# Reshaping a minibinder against the gamma subunit of dissimilatory sulfite reductase

The starting design is a 77-residue minibinder that rests its second and third helices against the target, the gamma subunit of dissimilatory sulfite reductase from Desulfovibrionaceae. All structures and outcomes here are computed, and none is measured in a laboratory.

Target: MAEVTYKGKSFEVDEDGFLLRFDDWCPEWVEYVKESEGISDISPDHQKIIDFLQDYYKKNGIAPMVRILSKNTGFKLKEVYELFPSGPGKGACKMAGLPKPTGCV

Starting design: NNKEIKRLIYLVLKLAEKSGLAKKAVDYQKRYFLKAIKEDKFSKSEIMDLIYFIEALPDPFKDKLKKNKMFRILMGY

A model of the two together, with the target as the first chain:
């Protein structure tokens, strides 16, 4: 377990930098991950993906498979990589406060 | 088999550079997977990241991978 401090707020993270507990998620977490991704602004497209991921996780207790993400948001996987260069797991799921995805494509 | 995974990663990265995927994404994935190769460490999470990246490739580039033994194992072909 490790800790990250961003603009006076502290976050407990796992060894891979994912939030330890989803309930600790807040908008400052998004800004922290945005900076690490080199994303200049969180667009409506980014937010659509984050919202879907969080809603799915709240309902199912796990991160969605990437294929489910793409089907329900309408973004092709290459578009997810354009929005989140580190990918759907280390980028999108991490920013959404979810654990690392374990599903298949 | 780490040797087969490394061979697949090199091929995937070569194809991705020519695929039209966003340069920023390709550059990130290249650094990420080359580090994994150097460390000779392929966790379940890293294998899933590889599967995701392969699925992002356009079909013509993905089709070139179908003869690769490790690709068929990972993708269920």
């Amino acid at each position: 377990m490790a800790e990250v401090t961003y603009k006076g707020k502290s976050f407990e993270v796992d060894e891979d930098g994912f939030l330890l507990r989803f309930d600790d998620w807040c908008p400052e977490w998004v800004e922290y991950v945005k900076e690490s991704e080199g994303i200049s602004d969180i667009s409506p497209d980014h937010q659509k993906i984050i919202d879907f991921l969080q809603d799915y996780y709240k309902k199912n207790g796990i991160a969605p498979m990437v294929r489910i993400l793409s089907k329900n948001t309408g973004f092709k996987l290459k578009e997810v990589y354009e929005l989140f260069p580190s990918g759907p797991g280390k980028g999108a799921c991490k920013m959404a406060g979810l654990p690392k995805p374990t599903g298949c494509v | 088999n780490n040797k087969e995974i490394k061979r697949l990663i090199y091929l995937v990265l070569k194809l991705a550079e020519k695929s039209g995927l966003a340069k920023k994404a390709v550059d990130y994935q290249k650094r990420y997977f080359l580090k994994a190769i150097k460390e000779d460490k392929f966790s379940k999470s890293e294998i899933m990241d590889l599967i995701y990246f392969i699925e992002a490739l356009p079909d013509p580039f993905k089709d070139k991978l179908k003869k690769n033994k490790m690709f068929r194992i990972l993708m269920g072909y």

The binder's Ala25, Gln29, Phe53 and Ala56 surround target Tyr81. Helix 2 also runs along target Pro85, Ser86 and Lys90, while helix 3 reaches the target's C-terminal tail. In the loop before helix 2, binder Leu21 and Ala22 meet target Lys78 and Glu82. Each step makes substitutions in the working design, the best binder so far, and is compared with it.

## Step 1: Gln29→Ile

With Gln29→Ile, predicted affinity decreases sharply. The helix 2 glutamine lies against target Tyr81 and hydrogen-bonds to the backbone of Pro85 and Ser86, whereas the variant has no reliable placement. A side chain that branches so near the backbone may fit this spot poorly.

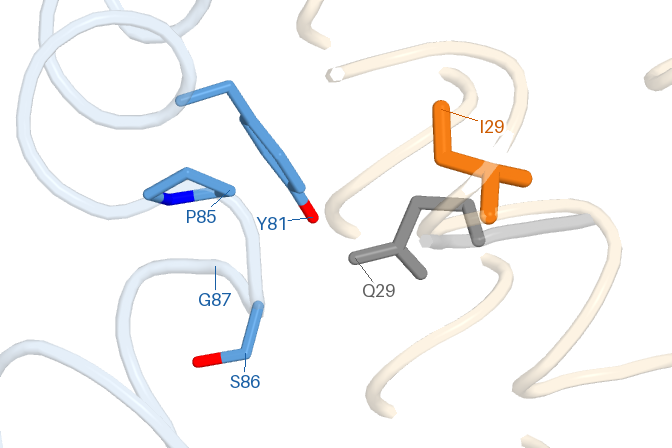
Gln29→Ile overlaid on the earlier pose near target Tyr81, Pro85 and Ser86, with the old side chain gray, the new one orange and target residues blue. Only one of the repeated predictions is pictured each time, with dashes for its possible hydrogen bonds; the text follows the consensus of the predictions, so the two can differ.

## Step 2: Ser45→Asn, Ile51→Ala, Ala56→His

Together, Ser45→Asn, Ile51→Ala and Ala56→His rank far lower, leaving the binding mode uncertain. Ser45 and Ile51 only graze the target's tail, but Ala56 sits against target Leu77 and Tyr81. Crowding by histidine is plausible, though the three helix 3 changes cannot be separated.

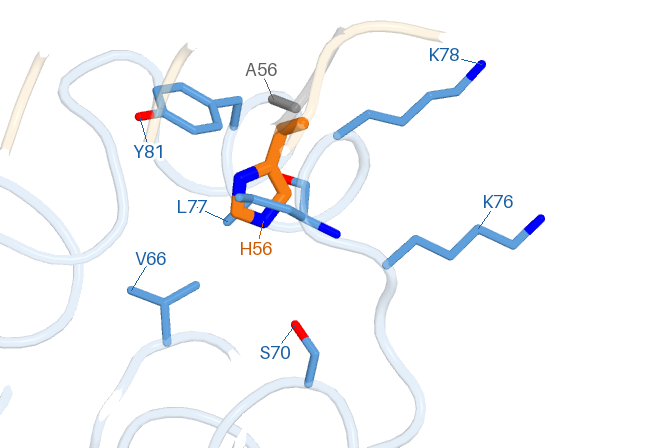
Ala56→His overlaid on the earlier pose near target Leu77 and Tyr81.

## Step 3: Ala25→Ser, Gln29→Asn, Tyr32→Arg

Ala25→Ser, Gln29→Asn and Tyr32→Arg come out far behind in the prediction, with no dependable complex. Serine adds polarity against target Tyr81 and Pro85, asparagine shortens the reach to the target backbone, and arginine puts positive charge beside target Lys90. Any of these could contribute.

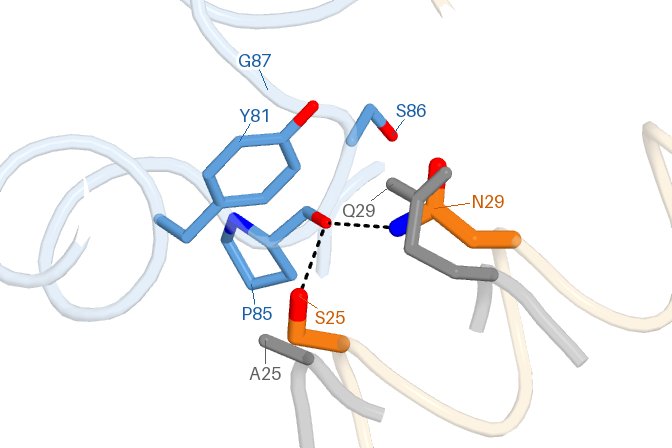
Gln29→Asn and Ala25→Ser with target Tyr81, Pro85 and Ser86.

## Step 4: Leu21→Met, Gln29→Arg

Predicted affinity is much lower with Leu21→Met and Gln29→Arg, and the binder finds no clear position. Methionine alters the contact with target Lys78, while arginine brings length and charge next to target Tyr81. Their individual effects are unknown.

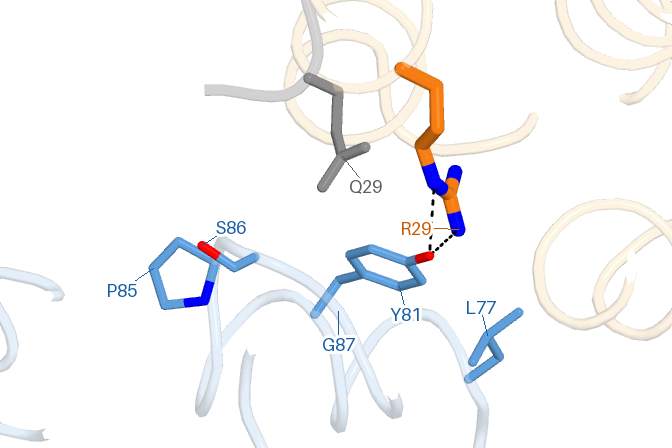
Gln29→Arg with target Tyr81, Pro85 and Ser86.

## Step 5: Asp49→Pro, Phe53→Ala, Glu55→Asp

Combining Asp49→Pro, Phe53→Ala and Glu55→Asp is predicted to impair binding severely. No convincing arrangement remains. Proline can disrupt helix 3, alanine removes the ring lying against target Tyr81, and aspartate shortens the side chain that meets target Val105.

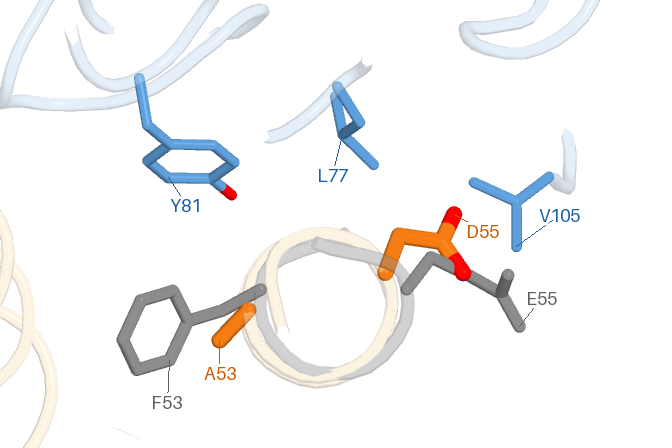
Glu55→Asp and Phe53→Ala overlaid on the earlier pose near target Leu77, Tyr81 and Val105.

## Step 6: Ser45→Gln, Met48→Phe, Tyr52→Ala

Ser45→Gln, Met48→Phe and Tyr52→Ala rank about level with the working design and are not kept. Binder Tyr52 contacts target Val66, Pro88, Pro101 and Val105 and hydrogen-bonds to the Gly103 backbone; alanine only skims the surface. Binder Glu55 also loses target Val105, and Gln45 stays peripheral. Phe48 now leans on target Thr102 and Val105, so it may compensate, or the tyrosine may matter less than its contacts suggest.

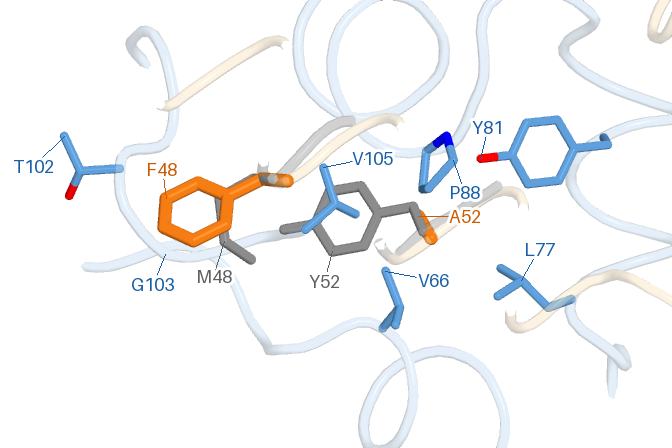
Tyr52→Ala and Met48→Phe with target Val66, Pro88, Thr102 and Val105.

## Step 7: Ala56→Arg

Ala56→Arg ranks far lower and cannot be placed reliably. Alanine's methyl group fits against target Leu77 and Tyr81. As with histidine in step 2, a larger side chain probably lacks room.

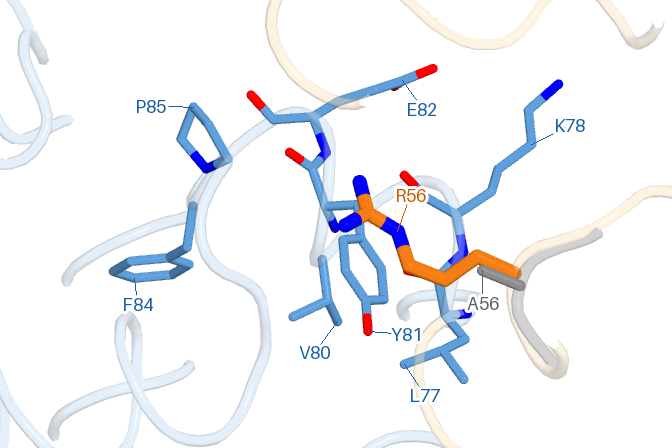
Ala56→Arg overlaid on the earlier pose near target Leu77, Lys78 and Tyr81.

## Step 8: Leu21→Lys

Predicted affinity decreases steeply with Leu21→Lys, and the complex becomes ill-defined. Leucine offers target Lys78 a nonpolar surface, while a second lysine may repel it.

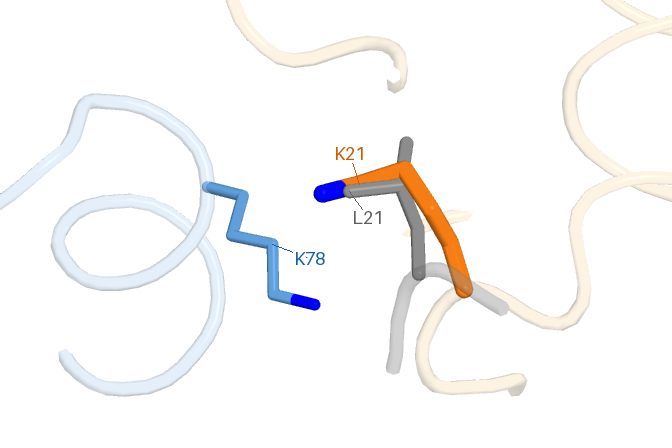
Leu21→Lys overlaid on the earlier pose beside target Lys78.

## Step 9: Leu21→Ile

Leu21→Ile leaves predicted affinity essentially unchanged. Isoleucine preserves the contact with target Lys78, suggesting that this loop position accepts either branched hydrophobic shape. The working design retains leucine.

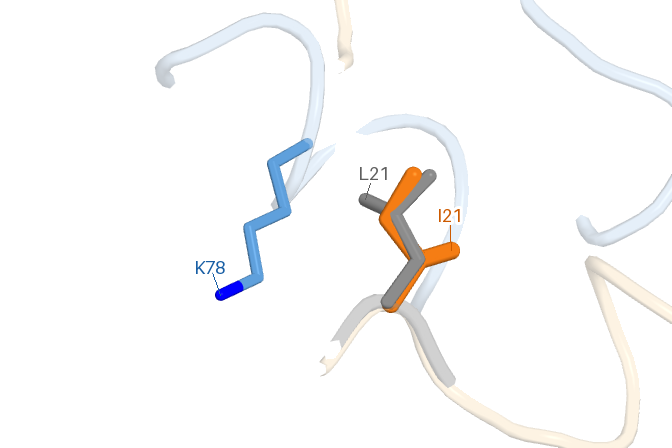
Leu21→Ile beside target Lys78.

## Step 10: Phe53→Glu

Phe53→Glu comes out far behind in the prediction, without a settled binding mode. Binder Phe53 both rests on target Tyr81 and hydrogen-bonds to it through its own backbone. Glutamate still has that backbone, so losing the ring or burying a charge is the likelier cause.

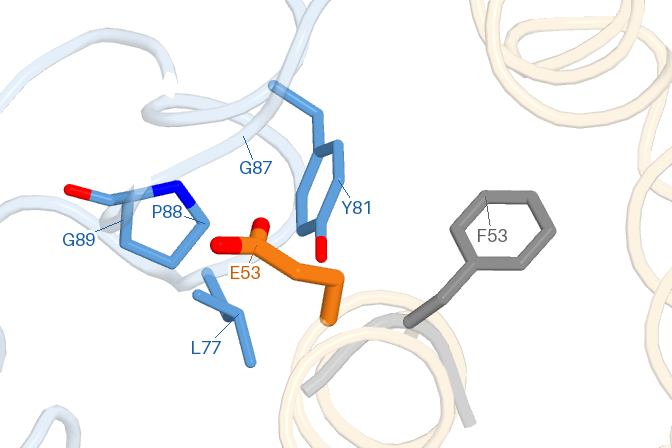
Phe53→Glu overlaid on the earlier pose near target Leu77, Tyr81 and Pro88.

## Step 11: Tyr28→Ile, Glu55→Asp, Met75→Leu

Predicted affinity holds roughly steady with Tyr28→Ile, Glu55→Asp and Met75→Leu, which are set aside. Ile28 keeps target Pro85 and Ser86 but no longer reaches Lys90. Position 55 shifts from target Val105 to Leu77, and position 75, in helix 5, loses a marginal contact with Val105. Aspartate's tolerance here points toward the other two substitutions in step 5.

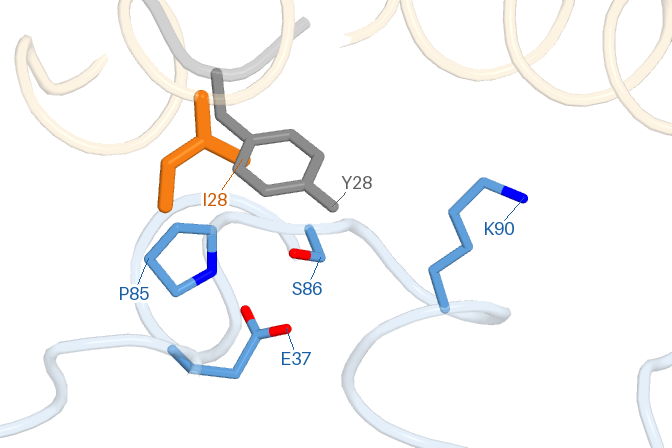
Tyr28→Ile with target Pro85, Ser86 and Lys90.

## Step 12: Gln29→His, Glu55→Leu, Ile73→Lys

Gln29→His, Glu55→Leu and Ile73→Lys are predicted to improve binding, and all three enter the working design. His29 lies against target Tyr81 and Ser86 without glutamine's hydrogen bonds, so their loss alone is unlikely to explain step 1. Leu55 gives up target Val105 and brushes Leu77, position 73 has no lasting target contact before or after, and binder Tyr28 loses target Pro85. A flat ring may suit position 29, but the contacts do not show where the gain comes from.

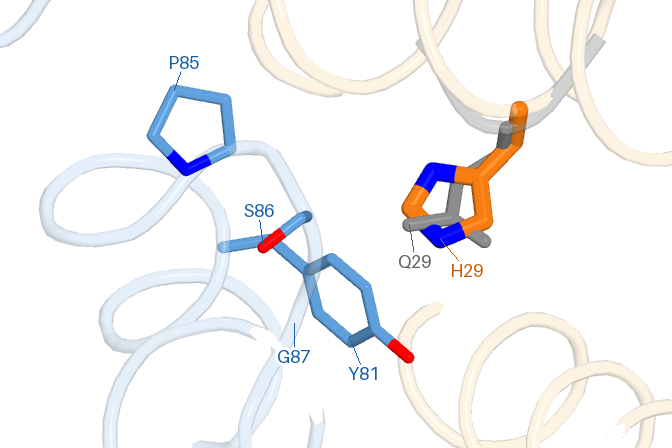
Gln29→His with target Tyr81, Pro85 and Ser86.

## Step 13: Met48→Gln

Predicted affinity increases with Met48→Gln, which is carried forward. In the working design, methionine rests on target Pro101 and Thr102. Glutamine instead hydrogen-bonds to the backbone of Pro101 and Gly103 and touches Cys104, while binder Asp49 gains contact with target Lys90. An amide probably suits the exposed backbone groups of this tail.

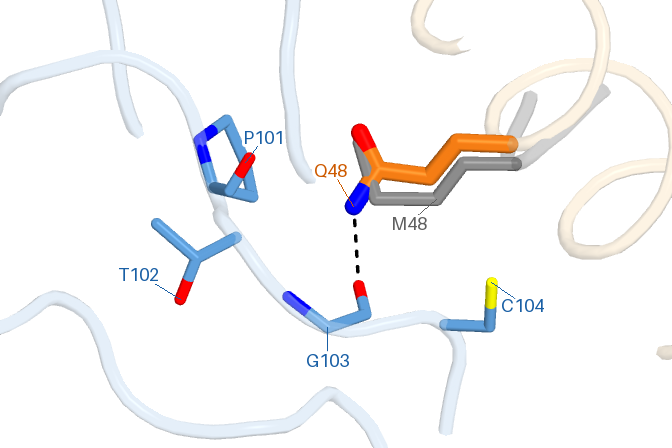
Met48→Gln with target Pro101, Thr102, Gly103 and Cys104.

## Step 14: Tyr28→Glu, Tyr32→Ile, Phe53→Gly

The variant carrying Tyr28→Glu, Tyr32→Ile and Phe53→Gly ranks far lower and has no trustworthy placement. It loses the binder's rings against target Ser86, Lys90 and Tyr81 at once. The result agrees with the other Phe53 replacements, although the tyrosines may matter too.

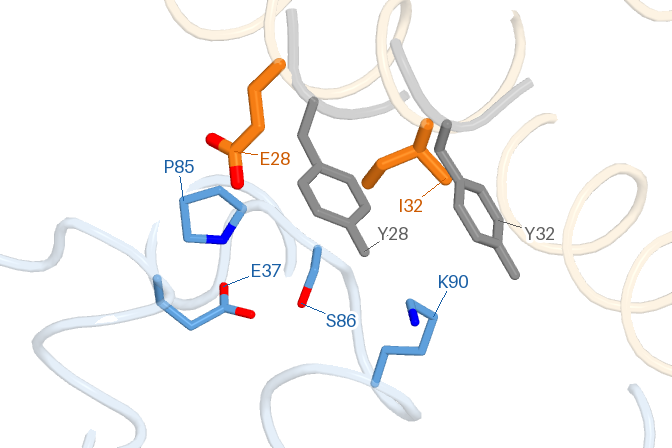
Tyr28→Glu and Tyr32→Ile overlaid on the earlier pose near target Pro85, Ser86 and Lys90.

## Step 15: Lys24→Glu, Tyr32→Ile, Met70→Ile

With Lys24→Glu, Tyr32→Ile and Met70→Ile, predicted affinity is far lower and the docking is unresolved. Binder Lys24 touches target Pro85 and donates a hydrogen bond to the Gly38 backbone, which glutamate cannot do. Tyr32's ring against target Lys90 also goes. Met70 has no regular target contact, so any effect there would probably be indirect.

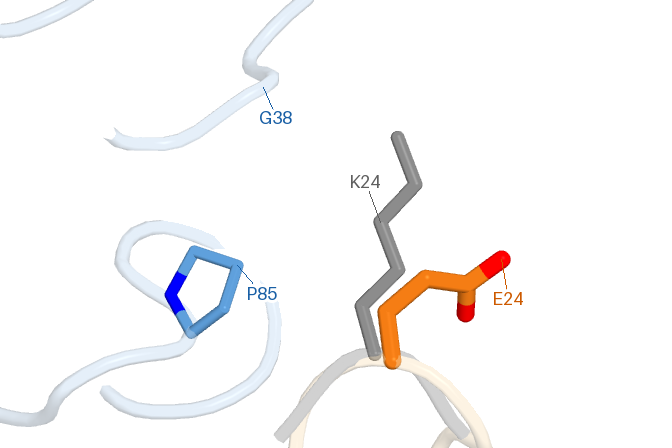
Lys24→Glu overlaid on the earlier pose near target Gly38 and Pro85.

## Step 16: Gly20→Gln, Lys24→Ser, Gln48→Arg

Gly20→Gln, Lys24→Ser and Gln48→Arg are predicted to impair binding greatly, with no clear complex emerging. Glutamine may restrict the binder loop near target Lys78, serine is probably too short to reach target Gly38, and arginine replaces the amide bonded to the target's tail. No single cause can be assigned.

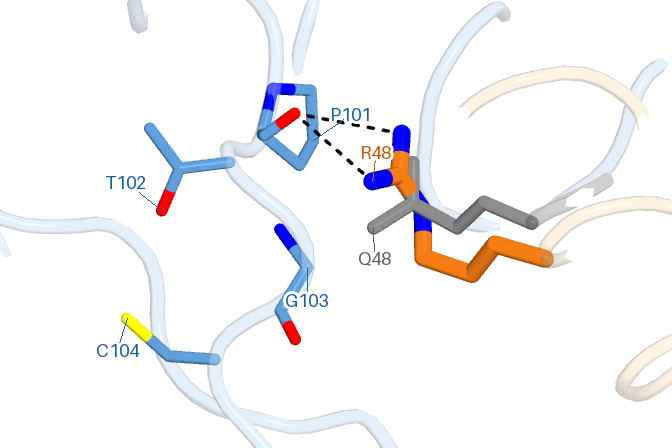
Gln48→Arg with target Pro101, Gly103 and Cys104.

## Step 17: Asp49→Lys

Predicted affinity decreases heavily with Asp49→Lys, and the binder's position becomes uncertain. The aspartate sits against target Lys90, so reversing its charge likely turns attraction into repulsion.

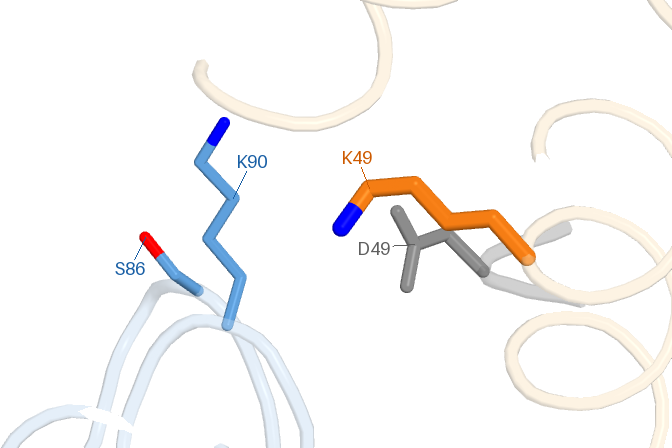
Asp49→Lys with target Ser86 and Lys90.

## Step 18: Glu46→Ile, Tyr52→Asn

Glu46→Ile and Tyr52→Asn come out ahead in the prediction, and both are kept. Position 46 makes no consistent target contact in either form. Asn52 retains target Val66 and Pro88 but gives up Cys104 and the hydrogen bond to Gly103. Binder Gln48 loses both its hydrogen bonds and Asp49 its packing against target Lys90, while His29 gains a hydrogen bond to the target's Ser86 backbone. The binder may seat differently with a smaller residue at 52, but neither substitution is isolated and the contacts do not readily explain the gain.

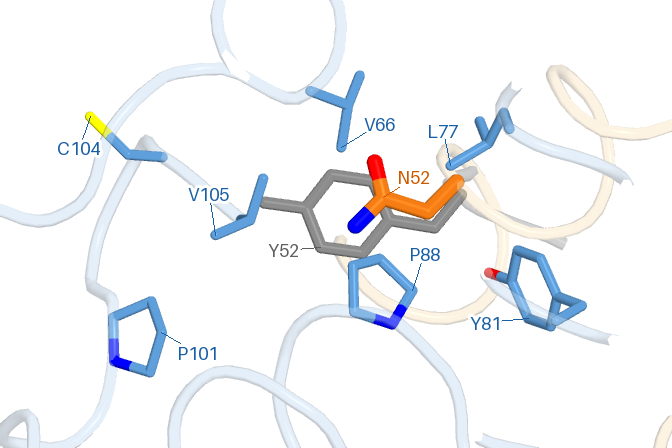
Tyr52→Asn with target Val66, Pro88 and Cys104.

## What the target wants from a binder

The best design overall comes from step 18 and ranks far higher than the start, with a confidently predicted interface. It carries Gln29→His, Glu46→Ile, Met48→Gln, Tyr52→Asn, Glu55→Leu and Ile73→Lys.

Final design: NNKEIKRLIYLVLKLAEKSGLAKKAVDYHKRYFLKAIKEDKFSKSIIQDLINFILALPDPFKDKLKKNKMFRKLMGY

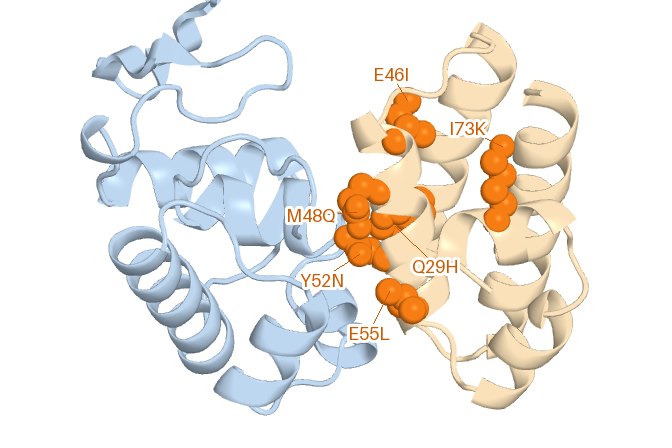
The final complex, with the target pale blue, the binder pale orange and side chains that differ from the start as orange spheres.

The predictions favor a close fit around target Tyr81: the binder's aromatic Phe53, small Ala56 and Ala25, and histidine or glutamine at 29. They also favor complementing the target's lysines, with leucine or isoleucine at binder position 21 against Lys78, and Asp49, which forms a salt bridge with Lys90 in the final model. Binder Lys24 and Tyr32 look worth keeping, although they are only replaced alongside other residues.

There is more latitude at binder positions 28, 52 and 55. Glutamine is favored over methionine at 48, but its hydrogen bonds to the target's tail do not persist in the final design. The clearest things to avoid in the binder, according to the predictions, are lysine at 21 or 49, isoleucine at 29, glutamate at 53 and a bulky residue such as arginine at 56.